Scientist: The target is a DUF2344 domain-containing protein: MSICYDATFHKKGEMVYISHLDLMTLFRRAIRRAALPFVLTGGFTPRVKISIPRALKLGRESNREEMSFWLTEEMPAERIAELMNRELPEGIRVVEIHEGCGTKRG

The starting antibody Fv, numbered sequentially along each chain, is: VH: EVTLKESGPALVKPTQTLTLTCTFSGFSLIKMAAGTGWIRQPPGKALEWLANIRINNPKYYNPSLKNRLTISKDTSKNQVVLTMTNMDPVDTATYYCARLDRMSFGVWGQGTMVTVSS VL: DIQMTQSPSSLSASVGDRVTITCLASEDIYNDLAWYQQKPGKAPKLLIYAADNLYSGVPSRFSGSGSGTDYTLTISSLQPEDFATYYCQQNAKFPFTFGGGTKVEIK

Here is the predicted structure of the unmutated complex.
């Protein structure tokens, strides 16, 4: 069973130049280092399951970027944010987490 | 359903410190983490942003209020508190708290009217 | 600080009319703009976030558009319950700032 979470994060400082691939790697590493009960992708080389549906614009700060991640069990959303933010570099910060993915939130 | 309710004094004398409390109810803190803001509206006038507190405790203030504002969070009581020092009659307004959703104010309290007069 | 200039300050329209309200930012806000509706004696309600995203529970006759510094709220077919004051607000930079409001009166 998996539970999808939507997160809003900000991108500032030197991180405005991060590539999409590096951003994916950064979040996957943060989730693993936070010891969250993450879901793995299928296939021959499983990875931490995340989605960042839109590439970030390089060189521009943003208060509102979106990503999704999947956990095997429910956790308090503020605790997830605390654990993730400890492992994220300066300039990338989760500022909202909502259980459930897509336009509906409940 | 998410609800927010502001509480505090309806009448404050000039120079006193105003303390307002925003109490959250009706949603699971397990399922969401989001910031909270304070906004005021003088009678018949436009909305003015005062302060935000985000998850994991970053705080942001309207600099036009000359460091008169302090925002804090008491997670054990599901409350966010705003303190505003040195109140003046021009600070007479309805004060709202509101919950952020994708960085916009998605859910608002009903507001509390604060009158500042002798 | 980013100034938000909202126009018109008031307007009158008939039920069924298409109504547009504009909001001009003093610098690019990169679609970090919200629209709120406020009825007398009530708290504001969020209509549109991130310039053009309809908030949950808001009727589809409301829409947002624009980019850069110029943004528009449109009500495609005005209803009697749409009598209210409308505010735009930027959330690109602190301090967050609101427009001056547009009062919509129904003839």
């Amino acid at each position: 069973m998996s539970i999808c979470y939507d997160a809003t994060f900000h991108k500032k400082g030197e991180m405005v130049y991060i590539s999409h691939l590096d951003l994916m790697t950064l979040f996957r590493r943060a989730i693993r280092r936070a010891a969250l009960p993450f879901v793995l992708t299928g296939g021959f080389t499983p990875r931490v399951k995340i989605s960042i549906p839109r590439a970030l614009k390089l060189g521009r700060e943003s208060n509102r970027e979106e990503m999704s991640f999947w956990l095997t069990e429910e956790m308090p959303a503020e605790r997830i944010a605390e654990l993730m933010n400890r492992e994220l570099p300066e300039g990338i910060r989760v500022v909202e987490i909502h259980e459930g993915c897509g336009t509906k939130r409940g | 359903e998410v609800t927010l309710k502001e509480s505090g004094p309806a009448l404050v004398k000039p120079t006193q410190t105003l303390t307002l409390t925003c109490t959250f109810s009706g949603f699971s803190l397990i399922k969401m983490a989001a910031g909270t803001g304070w906004i005021r509206q003088p009678p018949g006038k436009a909305l003015e942003w005062l302060a935000n507190i985000r998850i994991n405790n970053p705080k942001y203030y309207n600099p036009s209020l000359k460091n008169r504002l302090t925002i804090s969070k008491d997670t054990s009581k599901n409350q966010v508190v705003l303190t505003m020092t040195n109140m003046d009659p021009v600070d007479t307004a309805t004060y709202y708290c509101a919950r952020l959703d994708r960085m916009s104010f998605g859910v608002w309290g009903q507001g509390t009217m604060v009158t500042v007069s002798s | 600080d980013i100034q938000m200039t909202q126009s018109p300050s008031s307007l009158s329209a008939s039920v069924g009319d298409r109504v547009t309200i504009t909001c001009l930012a003093s610098e690019d806000i990169y679609n970090d703009l919200a629209w709120y509706q406020q009825k007398p004696g009530k708290a504001p309600k969020l209509l549109i976030y991130a310039a053009d995203n309809l908030y949950s529970g808001v009727p589809s006759r409301f829409s947002g558009s624009g980019s850069g510094t110029d943004y528009t709220l449109t009500i495609s077919s005005l209803q009697p319950e749409d009598f209210a004051t409308y505010y735009c607000q930027q959330n690109a930079k602190f301090p967050f700032t609101f427009g001056g409001g547009t009062k919509v009166e129904i003839k």

Colleague: All structures and binding changes here are computed predictions, not experimental observations.

Scientist: What does VH L100K + VL N91G, in CDR-H3 and CDR-L3, do in the first round?

Colleague: It is predicted to weaken binding greatly. Originally, VH Leu100 grazes target Glu96, and VL Asn91 makes a backbone hydrogen bond to target Asn63. The variant cannot be placed reliably, and neither mutation can be blamed alone.

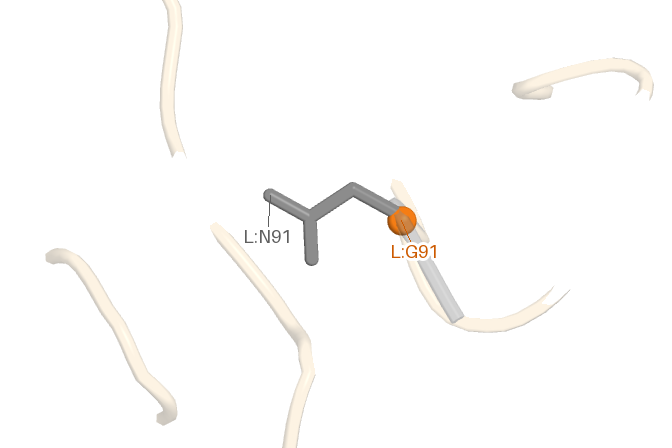
VL N91G on the parent's pose, with the old side chain gray and the new one orange; target residues, blue elsewhere, are too distant to draw. Only one of the repeated predictions is pictured each time, with dashes for its possible hydrogen bonds; the text follows the consensus of the predictions, so the two can differ.

Scientist: What about reversing a CDR-H3 charge with VH D101K?

Colleague: That is expected to reduce affinity sharply. VH Asp101 sits near the like charge of target Glu96 but forms a salt bridge with target Arg105. Lysine might repel that arginine, though there is no dependable pose to check.

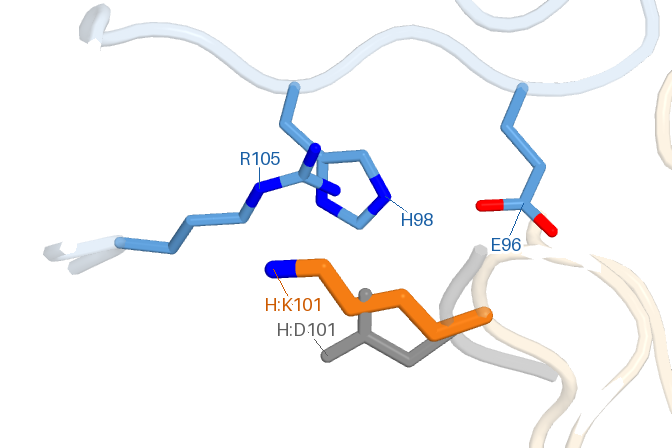
VH D101K on the parent's pose, with target Glu96, His98 and Arg105.

Scientist: And VH M32T, in CDR-H1?

Colleague: The modelled interaction gets stronger, so this becomes the parent sequence. Both side chains rest against His98 on a target strand. The shorter, branched threonine may do so with less loss of flexibility, but the contacts alone don't explain the gain.

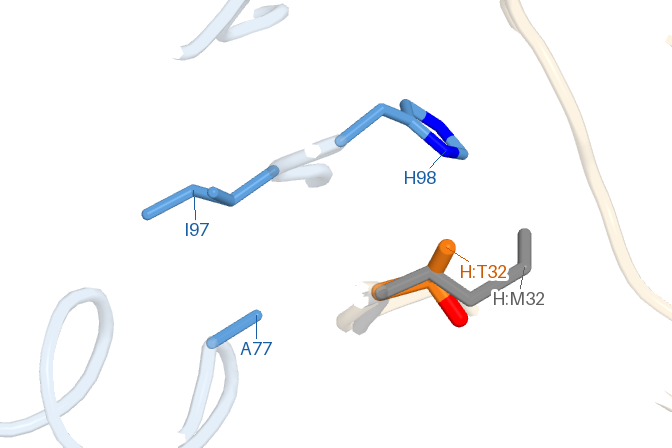
VH M32T, with target Ala77, Ile97 and His98.

Scientist: How does VH N56Y + VL Y55L fare, in CDR-H2 and CDR-L2?

Colleague: Predicted binding is far weaker. In the parent, VH Asn56 lies against Asn85 on a target helix, while VL Tyr55 has no lasting contact. A ring at VH 56 might crowd that helix, but the variant's placement is uncertain and the mutations come together.

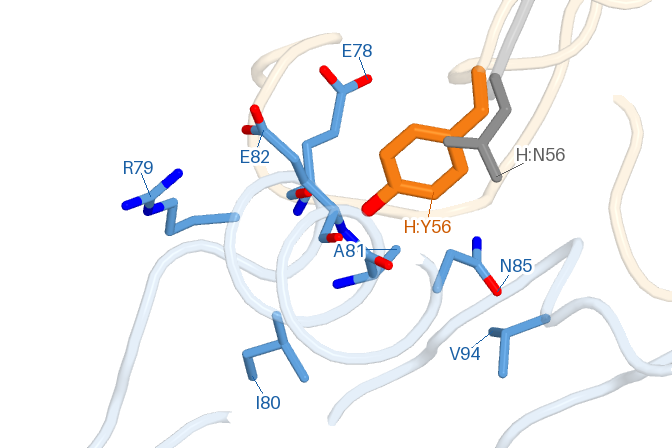
VH N56Y on the parent's pose, with target residues including Glu82, Asn85 and Val94.

Scientist: What does an aromatic ring do in VH D101F?

Colleague: Expected affinity stays about the same, so the parent sequence stands. Phenylalanine removes the like-charge pairing with target Glu96 and leans on target His98, while VH Arg102 gains a salt bridge to target Glu66. Why these bring no net benefit is unclear.

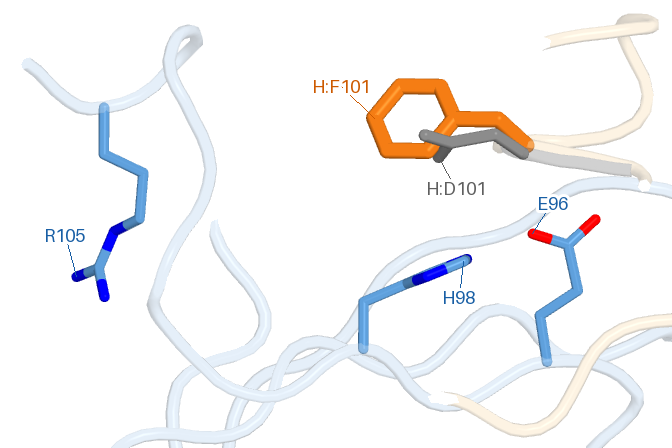
VH D101F, with target Glu96, His98 and Arg105.

Scientist: And keeping the charge, with VH D101E?

Colleague: The modelled interaction gets much weaker, and no trustworthy pose emerges. The longer acid might bring its charge nearer target Glu96. Since lysine also fares badly, this position may dislike long, charged side chains of either sign.

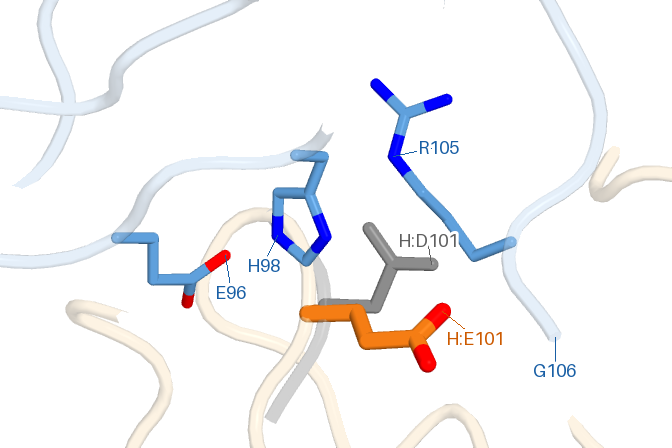
VH D101E on the parent's pose, with target Glu96, His98, Arg105 and Gly106.

Scientist: This round reverses a CDR-H2 charge with VH R54E. What happens?

Colleague: It is predicted to strengthen binding and is carried forward. Arginine hydrogen-bonds to target His10 but sits near positively charged target Lys12. Glutamate keeps that bond and nestles against target His10 and Val95, so relief of repulsion plausibly helps. VH Met103 also gains contact with target His10 and Asn63, and VL Tyr30 with target Lys57.

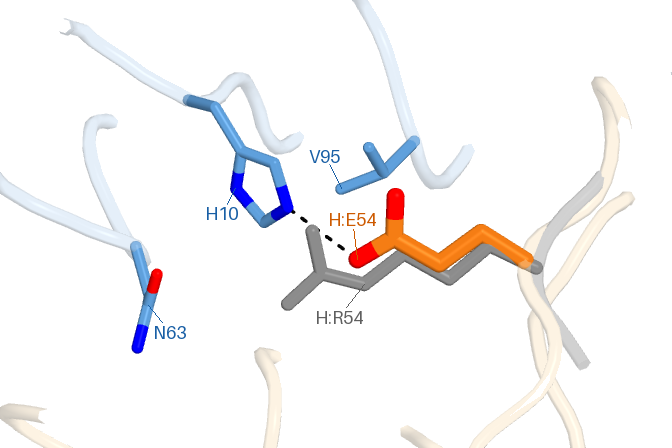
VH R54E, with target His10, Asn63 and Val95.

Scientist: What comes of VH D101Y + VL F94H, in CDR-H3 and CDR-L3?

Colleague: The pair is expected to enhance affinity, and both join the parent sequence. VH Tyr101 retains the contact that aspartate now makes with target His98, shedding both the like-charge pairing with target Glu96 and the salt bridge to target Arg105. VL His94 only brushes target Asn63, which phenylalanine contacts more fully.

Nearby, VH Arg102 trades its closeness to target Arg105 for a salt bridge with target Asp6, and VH Asn56 reaches target Arg93. Better charge matching may explain the gain, but neither mutation is tested alone.

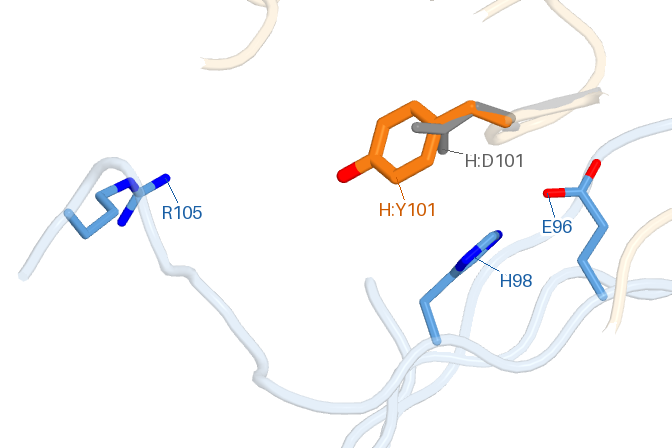
VH D101Y, with target Glu96, His98 and Arg105.

Scientist: Back in CDR-H1, what about VH K31L?

Colleague: Predicted binding hardly changes, and lysine stays. Leucine loses the salt bridges to target Glu74 and Glu99 but preserves the packing and backbone-to-backbone hydrogen bond with Glu99. The bridges seem dispensable, perhaps because water competes for those charges.

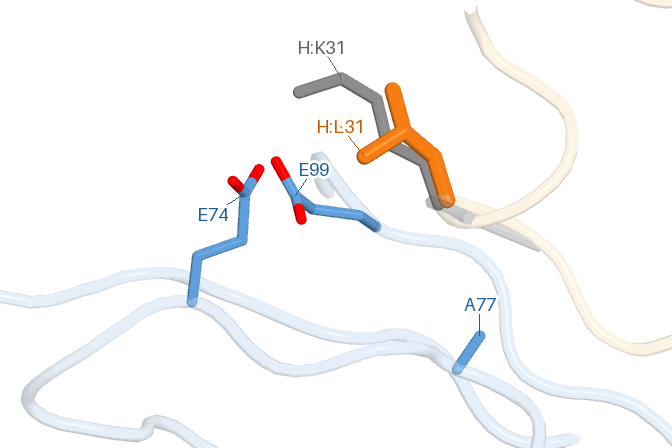
VH K31L, with target Glu74, Ala77 and Glu99.

Scientist: And VH N56K, in CDR-H2?

Colleague: That is predicted to weaken binding. Asparagine hydrogen-bonds to the target's Asn85 and Val94 backbone and rests against its Arg93. Lysine merely skims target Glu82 and Asn85. A salt bridge gained between framework VH Lys73 and target Glu78 apparently cannot replace that short, polar fit.

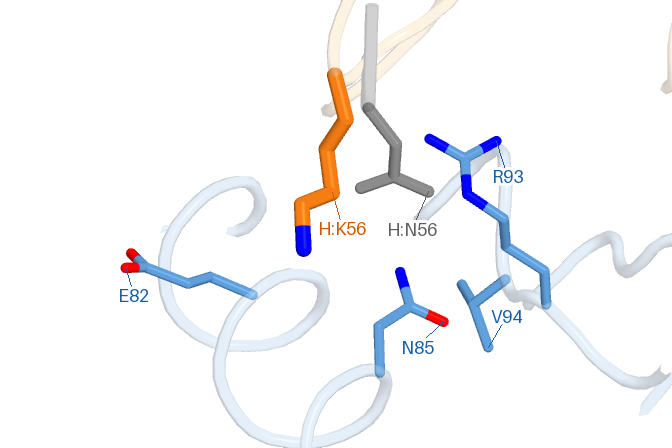
VH N56K, with target Glu82, Asn85, Arg93 and Val94.

Scientist: What does VL Y55V do, in CDR-L2?

Colleague: The modelled interaction is essentially unchanged, so tyrosine remains. Neither residue consistently touches the target, although VH Asn56 loses contact with target Arg93. This tolerance suggests that VH N56Y drives the earlier pair's loss, though that pair has leucine here.

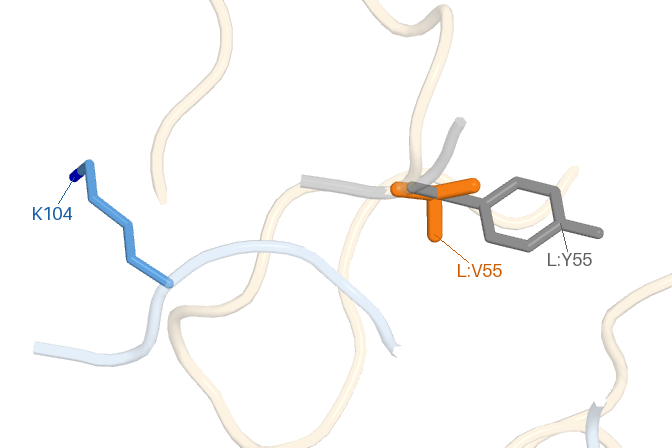
VL Y55V, with target Lys104.

Scientist: How about VH L100R, in CDR-H3?

Colleague: It is expected to reduce affinity. Leucine lightly touches target Glu96 and His98, and arginine only Glu96. VH Met103 gains packing, but VH Glu54 loses target His10, VH Asn56 loses target Arg93, and VH Arg102 approaches the like charge of target Arg105. The damage looks indirect.

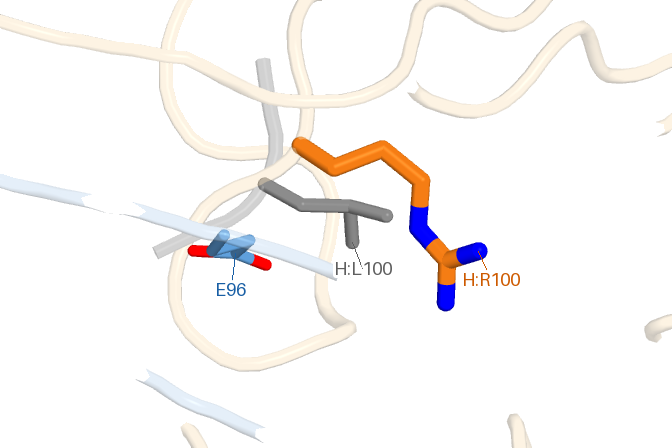
VH L100R, with target Glu96.

Scientist: And VH L100H, at the same position?

Colleague: Predicted binding weakens greatly. Histidine has no persistent target contact. Although CDR-H2 gains contacts with target Ala81 and Glu82, VH Glu54 loses its hydrogen bond to target His10, VH Ala34 leaves target Glu96, and VH Lys31 loses its bridge to target Glu74. Leucine may support the binder's loops in a way polar replacements cannot.

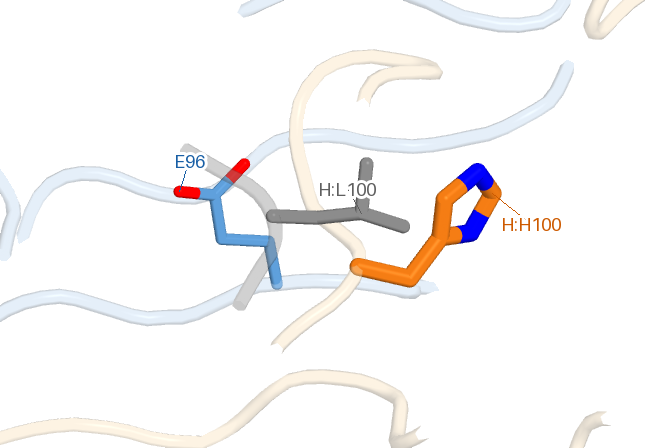
VH L100H, with target Glu96.

Scientist: What happens with VH Y60W + VL D32L, in CDR-H2 and CDR-L1?

Colleague: The modelled interaction gets far weaker. VL Asp32 forms salt bridges with target Lys57 and Arg64, whereas leucine only lies against Arg64. VH 60 stays peripheral, its glancing contacts shifting from target His10 and Lys12 to Lys12 and Arg93, while VH Glu54 and Asn56 lose contacts. The missing bridges are a plausible cause, but this round doesn't isolate them.

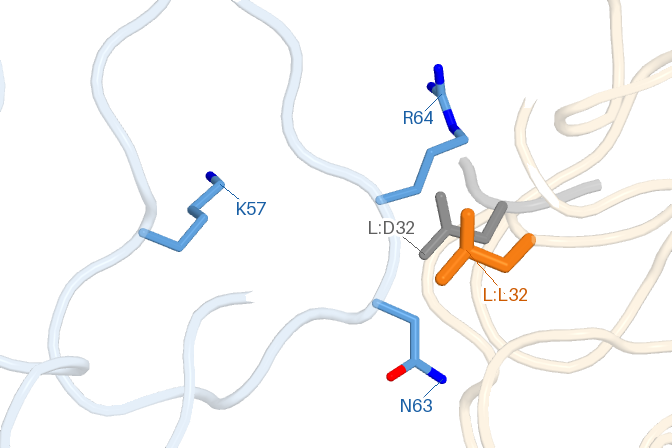
VL D32L, with target Lys57, Asn63 and Arg64.

Scientist: What about VH K31T, in CDR-H1?

Colleague: Expected affinity holds about level, and the parent sequence stays. Like leucine, threonine gives up the salt bridges but keeps the packing and backbone bond with target Glu99, suggesting that these matter more than charge. VH Asn56 also loses its hydrogen bond to target Asn85 without evident cost.

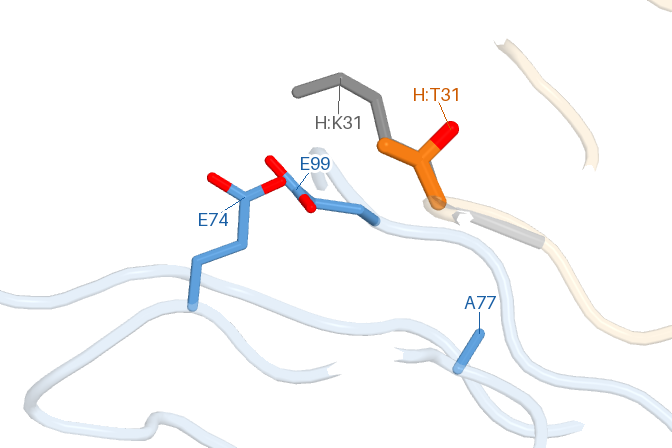
VH K31T, with target Glu74, Ala77 and Glu99.

Scientist: Further along that loop, how does VH A33N + VH A34Q fare?

Colleague: It is predicted to weaken binding substantially. VH Asn33 retains alanine's contacts with target Ala77 and Glu78 and its backbone bond to target Ile97. VH Gln34 keeps target Glu96 and adds His98. Those contacts don't explain the loss, but the larger residues may shift CDR-H2, where VH Asn56 loses its bond to the target Val94 backbone.

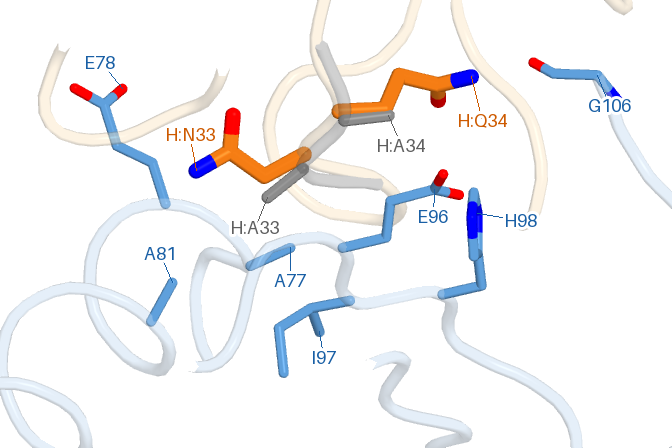
VH A33N + VH A34Q, with target residues including Ala77, Glu78, Glu96, Ile97 and His98.

Scientist: And VL L54Y, in CDR-L2?

Colleague: There is no appreciable change in predicted binding, so leucine stays. It grazes target Lys104, while tyrosine grazes target Arg105, consistent with a position on the rim.

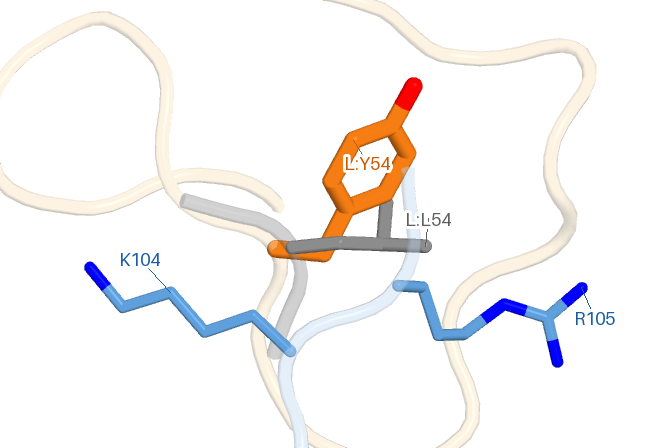
VL L54Y, with target Lys104 and Arg105.

Scientist: Which design ranks best overall?

Colleague: VH M32T + VH R54E + VH D101Y + VL F94H, which is predicted to bind far more strongly than the start: VH: EVTLKESGPALVKPTQTLTLTCTFSGFSLIKTAAGTGWIRQPPGKALEWLANIEINNPKYYNPSLKNRLTISKDTSKNQVVLTMTNMDPVDTATYYCARLYRMSFGVWGQGTMVTVSS VL: DIQMTQSPSSLSASVGDRVTITCLASEDIYNDLAWYQQKPGKAPKLLIYAADNLYSGVPSRFSGSGSGTDYTLTISSLQPEDFATYYCQQNAKHPFTFGGGTKVEIK

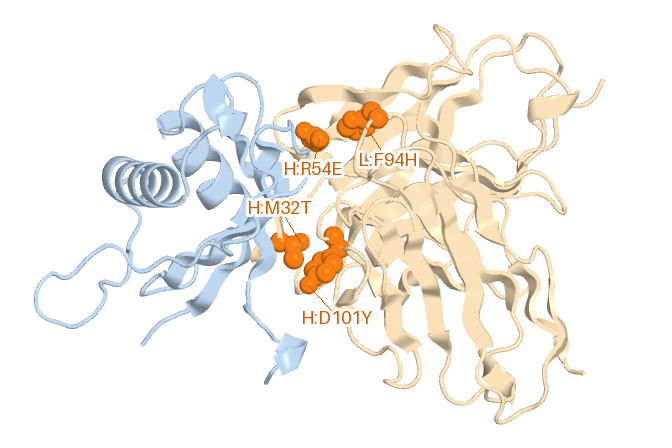
The final complex, with the target pale blue, the binder pale orange and side chains differing from the start as orange spheres.

Scientist: So what does this target want from a binder?

Colleague: The predictions favor backbone hydrogen bonds from CDR-H1 and CDR-H3 to the target strand spanning Glu96 to Glu99. Around it, they favor compact VH Thr32, Ala33 and Ala34, and hydrophobic VH Leu100. An aromatic ring at VH 101 fits against target His98, though it shows no benefit alone.

They also favor matched polar chemistry: acidic VH Glu54 by target His10, short VH Asn56 bonding to the target Val94 backbone, basic VH Arg102 facing target Asp6 and Glu66, and acidic VL Asp32 facing target Lys57 and Arg64.

VH 31, VL 54 and VL 55 tolerate the single mutations tried. The predictions argue against long, charged residues at VH 101, polar or basic ones at VH 100, and larger ones at VH 56. On the evidence of paired mutations only, they also discourage enlarging VH 33 and 34 or removing the acid at VL 32.